# Substitutions in a minibinder against ribosomal RNA large subunit methyltransferase H

A tryptophan, the only one in the target sequence, sits in a loop of the binding site, which also contains hydrophobic helical residues and several arginines. The target is bacterial ribosomal RNA large subunit methyltransferase H, and the binder is a 64-residue miniprotein.

Target sequence: MDLGIISIGKLKSGPLQELQNDYKKRILKLGKNIGINDLQIKEGFISKKKSVNERKVEEGQFFEKNLNGENYNIFLDETGDQFNSLEISDLLSNKLQDSSKIDFFIGGPDGFEKETLNHSDKLISFGKVTWPHMLLRVMLLEQLYRGITIIKNHPYHRN

Starting binder: DDDDDDDDVELRRRLIEVALKARDIDLSEEQIDIILEEVLKNDIEGAELMREIVEMGREILRNQ

Predicted structure:
């Protein structure tokens, strides 16, 4: 199984990028034992167009180029089902059985264009708080790692 | 094993620090350790994590 994260926003050198890289290494190290072979993170630019709608459309082009209808496409959106690490664990376990590729999509500051969201197989949320969109990527990686530790019965997850 | 557990705790620590800095809450290492201890003790995660650490961080700053 291969994992992808397609996210608007490029992380600069610093603590946030280091956390992203460290969680990715942890996911691959522990996930290899359960059949997670790869995790790719693709970064798009934040649109500088003057209107919200123009920015969403321009950012949508990045998602369109990276969207594969044969993959299981999950969009992180406030309207999605709120997932915890147990639900992430169940998702991963089910998709490992059928050798699916999973792509997670994270929008820019303005969110997704409606047309882009129509391509989703699933909408999920990690809560209804307004956080900087860059932090959502690291939150997703932490939850993916925690989900893998649940599958492996690893002590990172307390149970 | 135990080495992996220590590395995992450090990752959570760094996540808490980065998240608090994103909210303009700049704490000492000792103050971050106070928050980390509560997070580990209560197994706080996800969206609840962000809410709880910001509340704790703001309370710590108010008591300075």
């Amino acid at each position: 199984m291969d994992l992808g994260i397609i996210s608007i926003g490029k992380l600069k050198s610093g603590p946030l990028q280091e956390l992203q890289n460290d969680y990715k290494k942890r996911i691959l190290k522990l996930g290899k034992n359960i059949g997670i072979n790869d995790l790719q993170i693709k970064e798009g630019f934040i649109s500088k167009k003057k209107s919200v709608n123009e920015r969403k459309v321009e950012e949508g082009q990045f998602f369109e180029k990276n969207l594969n209808g044969e993959n299981y496409n999950i969009f992180l959106d406030e309207t999605g089902d709120q997932f915890n690490s147990l639900e992430i664990s169940d998702l991963l376990s089910n998709k490992l059985q059928d050798s699916s590729k999973i792509d997670f999509f994270i929008g820019g500051p303005d969110g997704f264009e409606k047309e882009t969201l129509n391509h989703s197989d699933k909408l999920i949320s990690f809560g209804k708080v307004t956080w900087p969109h860059m932090l959502l990527r690291v939150m997703l990686l932490e939850q993916l790692y925690r989900g893998i530790t649940i599958i492996k019965n690893h002590p990172y997850h307390r149970n | 094993d135990d080495d992996d557990d220590d590395d995992d705790v450090e990752l959570r620590r760094r996540l808490i620090e980065v998240a608090l800095k994103a909210r303009d809450i700049d704490l000492s290492e000792e103050q971050i350790d106070i928050i980390l201890e509560e997070v580990l003790k209560n197994d706080i995660e996800g969206a609840e994590l962000m809410r709880e650490i910001v509340e704790m961080g703001r309370e710590i700053l108010r008591n300075q």

All structures and binding outcomes here come from computational prediction, and none is measured. Each design makes one substitution in the baseline, meaning the best binder so far.

## Design 1: R14Q

Q: What happens when glutamine replaces R14 in the binder's first helix?

A: The predicted effect is negative. Arginine lies against target L19 and forms a salt bridge with target D22. Glutamine keeps the leucine contact but has no charge to pair with the aspartate, which probably explains the loss. Binder D7 also loses its bridge to target R26. The baseline keeps R14.

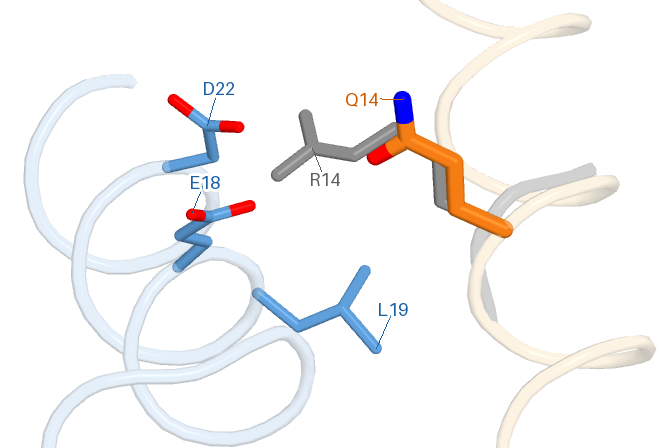
R14Q near target E18, L19 and D22, with the old side chain in gray, the new one in orange and target residues in blue. Only one of the repeated predictions is pictured each time, with dashes for its possible hydrogen bonds; the text counts only contacts that most of the models share.

## Design 2: G46S

Q: How does adding a serine side chain at binder loop position 46 fare?

A: G46S is expected to reduce affinity and is dropped. Glycine only grazes target M139 and Q143, whereas serine rests against Q143 and hydrogen-bonds to target E142. However, neighboring binder E45 loses its hydrogen bond to target Q143 and its salt bridge to target R146, which may outweigh the gains.

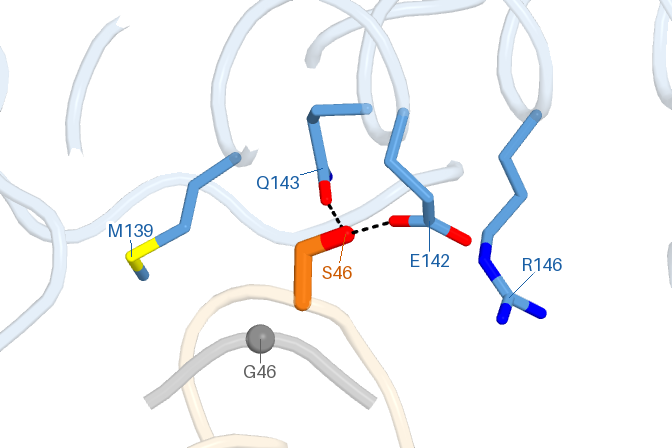
G46S with target M139, E142, Q143 and R146.

## Design 3: V18L

Q: Does a larger hydrophobic residue at binder position 18, in helix 1, matter?

A: The predicted effect is neutral, so valine stays. Valine touches target P15, L16 and L19. Leucine keeps P15 and L16 while binder L11 picks up target L19, suggesting that the packing is merely redistributed.

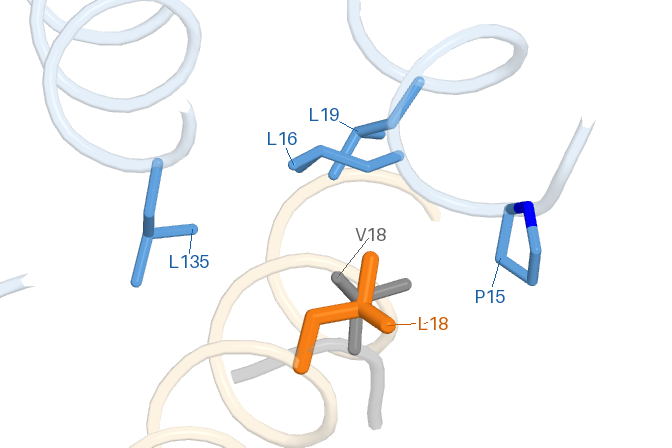
V18L with target P15, L16, L19 and L135.

## Design 4: M50P

Q: What follows from replacing binder M50, in helix 3, with proline?

A: Affinity is expected to fall, and methionine is retained. Its long side chain reaches target W131, L135 and M139. Proline loses L135, and binder L15 parts from target E142. Reduced hydrophobic contact is a likely cause, and proline, lacking a backbone NH, may also disturb the helix.

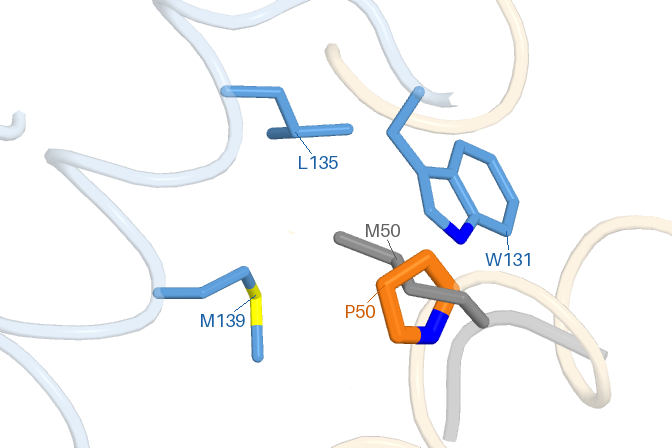
M50P with target W131, L135 and M139.

## Design 5: E45F

Q: What does an aromatic ring do in place of binder loop residue E45?

A: E45F has a negative predicted effect and is set aside. Glutamate hydrogen-bonds to target S85 and Q143 and lies along target R146, forming a salt bridge. Phenylalanine preserves only the packing against R146. A new hydrogen bond from the binder's G46 backbone to target E142 apparently cannot compensate.

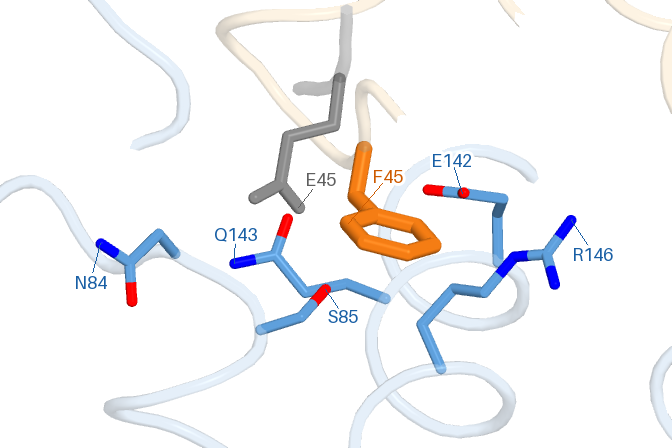
E45F with target S85, E142, Q143 and R146.

## Design 6: E45T

Q: How does small, polar threonine fare at the same position?

A: This substitution is expected to reduce affinity too. Threonine still touches target R146 but makes none of glutamate's polar interactions, plausibly because it is shorter and uncharged. Binder D8 also switches its salt bridge from target R26 to R146 and loses its hydrogen bond to target Y145. E45 stays.

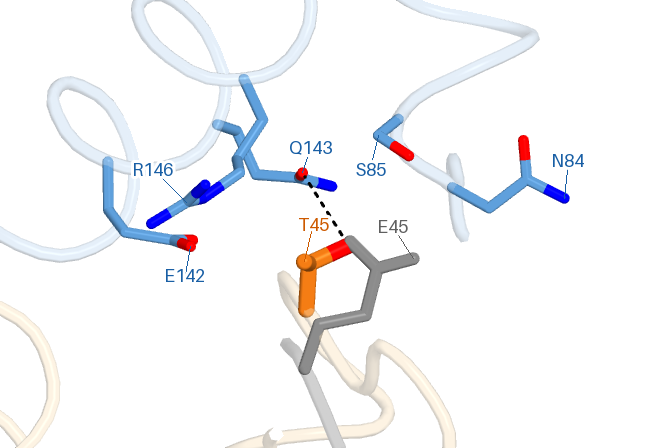
E45T with target N84, S85, E142, Q143 and R146.

## Design 7: D43N

Q: What if binder loop residue D43 becomes its uncharged counterpart, asparagine?

A: Predicted affinity is about the same, and the baseline stands. A salt bridge with target R146 gives way to a hydrogen bond with the backbone of target R158, perhaps an even trade.

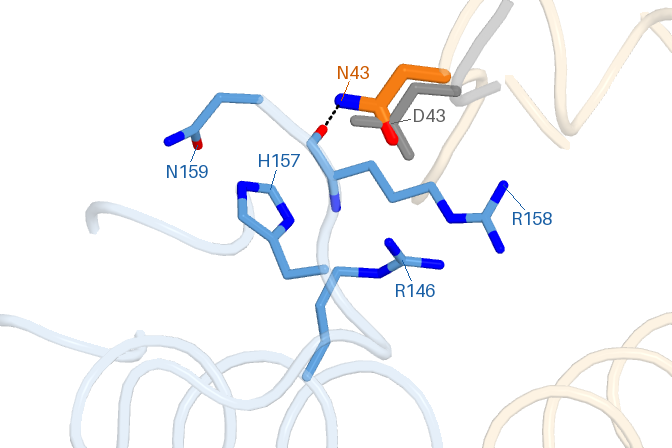
D43N with target R146, H157, R158 and N159.

## Design 8: D7Y

Q: What is the effect of tyrosine in place of binder D7, in helix 1?

A: D7Y is expected to enhance affinity and joins the baseline. Aspartate forms a salt bridge with target R26. Tyrosine instead rests against that arginine, and binder D4 takes up the charge pairing. Aromatic rings suit arginine's long, flat-ended side chain, so this combination may explain the gain, even though binder V18 loses touch with target L16 and L19.

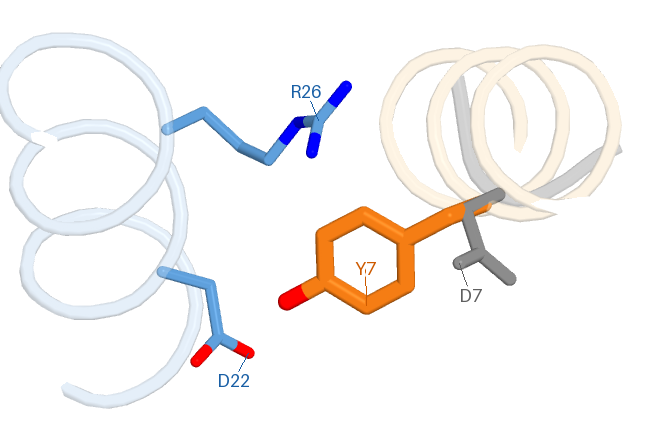
D7Y with target D22 and R26.

## Design 9: D4M

Q: With Y7 in place, what does methionine do at position 4 of the binder's N-terminal loop?

A: The predicted effect is positive, and D4M is carried forward. Aspartate pairs with target R26 and K29, whereas methionine settles against target P155 and Y156. Binder D5 now bridges to R26, so the loop seems to gain a hydrophobic anchor while still supplying that arginine with an acid.

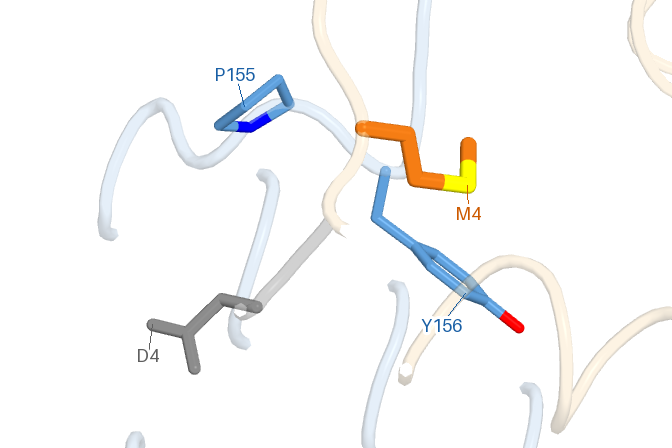
D4M with target P155 and Y156, the old binder superimposed on the new pose.

## Design 10: D5V

Q: What happens when the next binder aspartate, D5, becomes valine?

A: Here the predicted effect is negative, so D5 remains. The salt bridge to target R26 disappears, and valine finds no lasting partner. Binder M4 also leaves target P155 and Y156, suggesting that the bridge helps hold the loop in position.

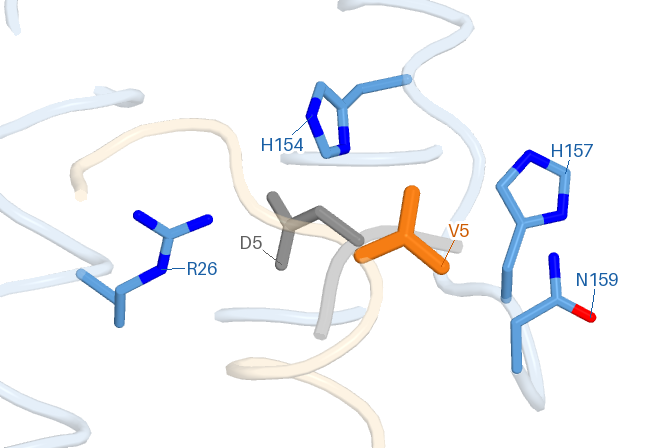
D5V with target R26, H154, H157 and N159.

## Design 11: E45T

Q: How does threonine at binder position 45 fare in the baseline carrying M4 and Y7?

A: E45T is again expected to reduce affinity and is not kept. Threonine retains the hydrogen bond to target S85 and contact with target R146, but loses the salt bridge and the bond to target Q143. The binder shifts on the target, and its M4 moves from target P155 and Y156 to R26. A hydroxyl appears to replace only part of what the carboxylate does.

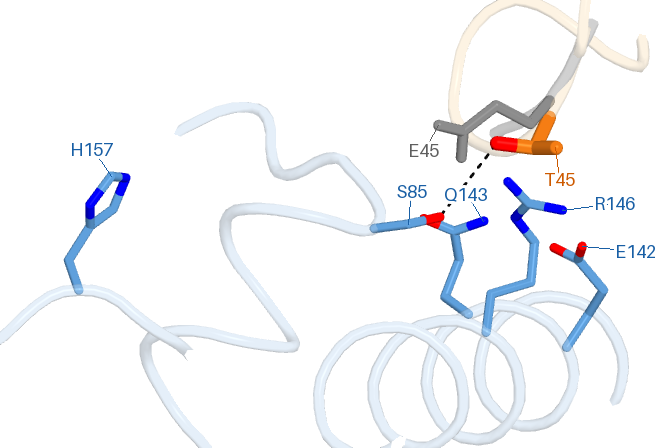
E45T with target S85, Q143, R146 and H157.

## Design 12: A47G

Q: Does removing the methyl group of binder loop residue A47 make a difference?

A: Little change in affinity is predicted, and alanine stays. It only brushes target Q82, F126 and G127, while glycine forms a backbone-to-backbone hydrogen bond with F126. Binder M4 loses contact with target P155, which may offset the new bond.

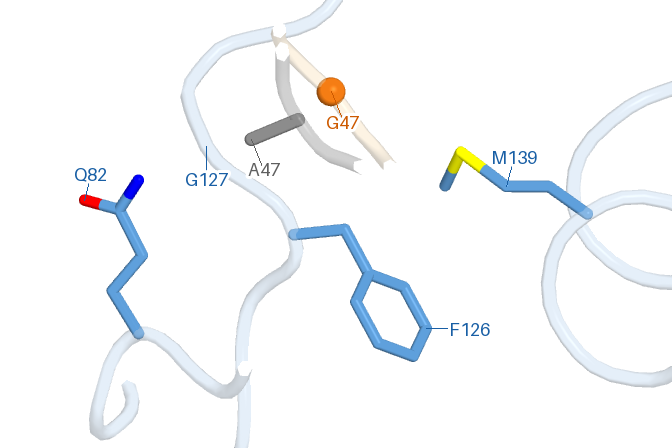
A47G with target Q82, F126, G127 and M139.

## Design 13: L11V

Q: What comes of shortening binder L11, in helix 1, to valine?

A: The substitution has a negative predicted effect and is discarded. Leucine sits against target Y23 and R26. Valine touches these and target D22 as well, so its own contacts do not explain the result. The cost may lie nearby, where binder Y7 trades packing against R26 for a backbone hydrogen bond and binder D5 loses its salt bridge.

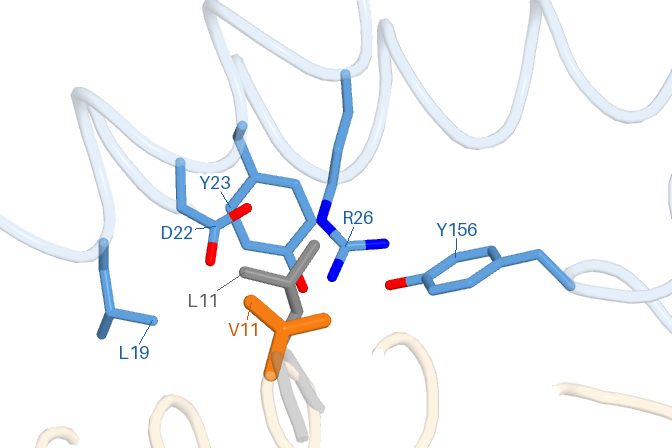
L11V with target L19, D22, Y23 and R26.

## Design 14: L11A

Q: And what does alanine do at that position?

A: L11A is expected to reduce affinity, so leucine remains. Alanine scarcely reaches target Y23 and R26. Binder D5 and Y7 change as they do with valine, and binder R14 loses its bridge to target D22. Both variants suggest that leucine's size and shape support the surrounding interactions.

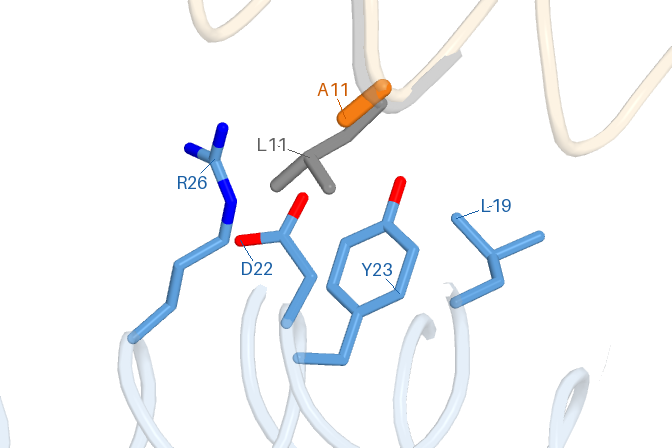
L11A with target L19, D22, Y23 and R26.

## Design 15: E45G

Q: What if binder position 45 has no side chain at all?

A: The predicted effect is strongly negative, and the baseline is unchanged. Glycine gives up glutamate's hydrogen bonds, salt bridge and packing, leaving only glancing contact with target E142 and R146. Binder M50 also parts from target P132. Extra loop flexibility may add to the cost.

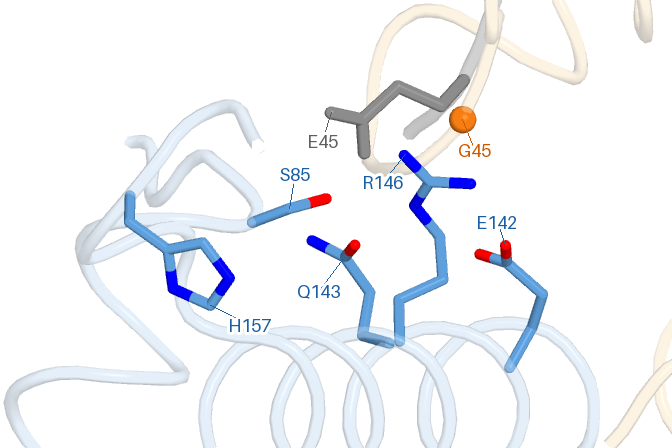
E45G with target S85, E142, Q143 and R146.

## Design 16: E45L

Q: How does leucine, nonpolar and close to glutamate in size, fare there?

A: E45L is expected to reduce affinity greatly and is rejected. Leucine only skims target S85, L86, Q143 and R146. The binder shifts, and its M4 leaves target P155 and Y156. Bulk alone seems unable to stand in for a carboxylate at this polar spot.

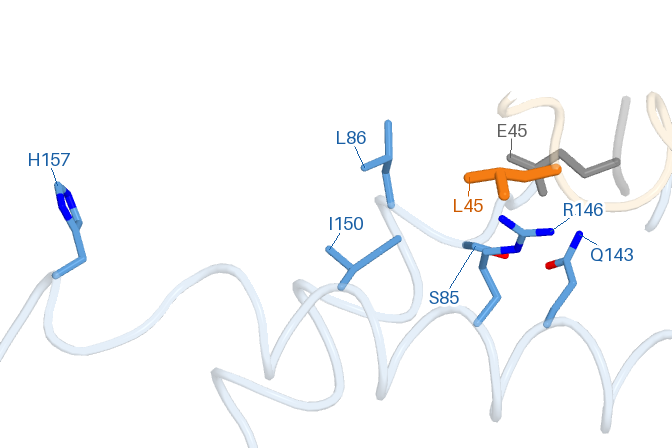
E45L with target S85, L86, Q143 and R146.

## Design 17: D1N

Q: What does asparagine change at the binder's first residue?

A: The predicted effect is neutral, and D1 stays. Aspartate has no stable target partner, and asparagine makes only faint contact with target R158, consistent with a chain end that contributes little.

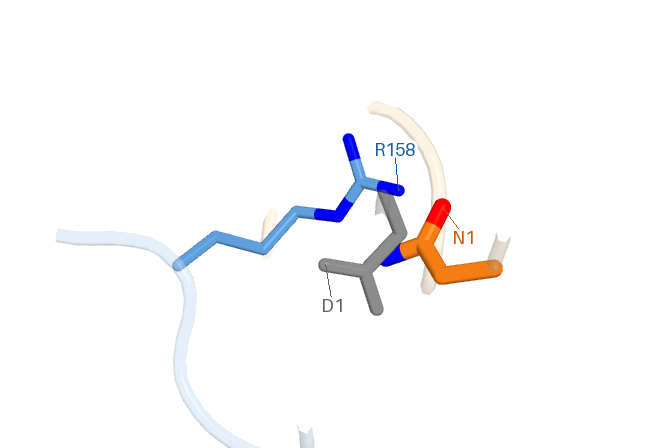
D1N with target R158, the old binder superimposed on the new pose.

## Design 18: A19H

Q: What results from enlarging binder A19, in helix 1, to histidine?

A: Expected affinity is essentially unchanged, so the substitution is not adopted. Histidine packs against target L135, which alanine hardly reaches, and binder R51 meets target V129. Binder M4 loses target P155, but the contacts do not clearly explain why the added packing brings no benefit.

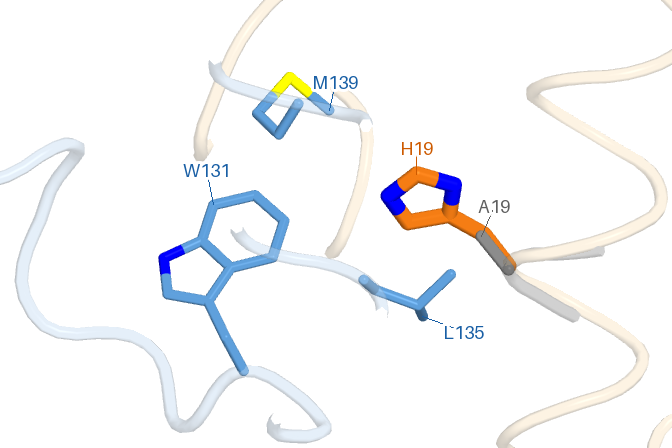
A19H with target W131, L135 and M139.

## The final binder: D4M and D7Y

The best design carries D4M and D7Y. It is expected to bind better than the starting binder, and its interface is predicted with confidence.

Final binder: DDDMDDYDVELRRRLIEVALKARDIDLSEEQIDIILEEVLKNDIEGAELMREIVEMGREILRNQ

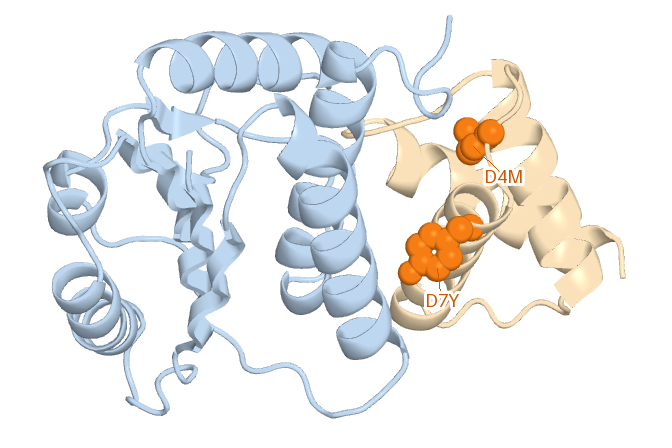
The final complex, with the target in pale blue, the binder in pale orange and the side chains from D4M and D7Y as orange spheres.

## What this target wants from a binder

The predictions most clearly favor glutamate at binder position 45, where it has the reach and charge to engage target S85, Q143 and R146. Phenylalanine and threonine lower predicted affinity, and glycine and leucine lower it sharply.

Around target R26, they favor packing combined with opposite charge: binder Y7 and L11 lie against the arginine while binder D5 and D8 form salt bridges with it. Nearby, a positive side chain at binder position 14 pairs with target D22. Methionine suits binder position 4, against target P155 and Y156, and position 50, against target W131 and P132.

The substitutions tried at binder positions 1, 18, 19, 43 and 47 make little predicted difference, even when they add contacts. Besides keeping E45, the predictions favor avoiding a shorter side chain at binder position 11, loss of charge at 5 or 14, serine at 46 and proline at 50.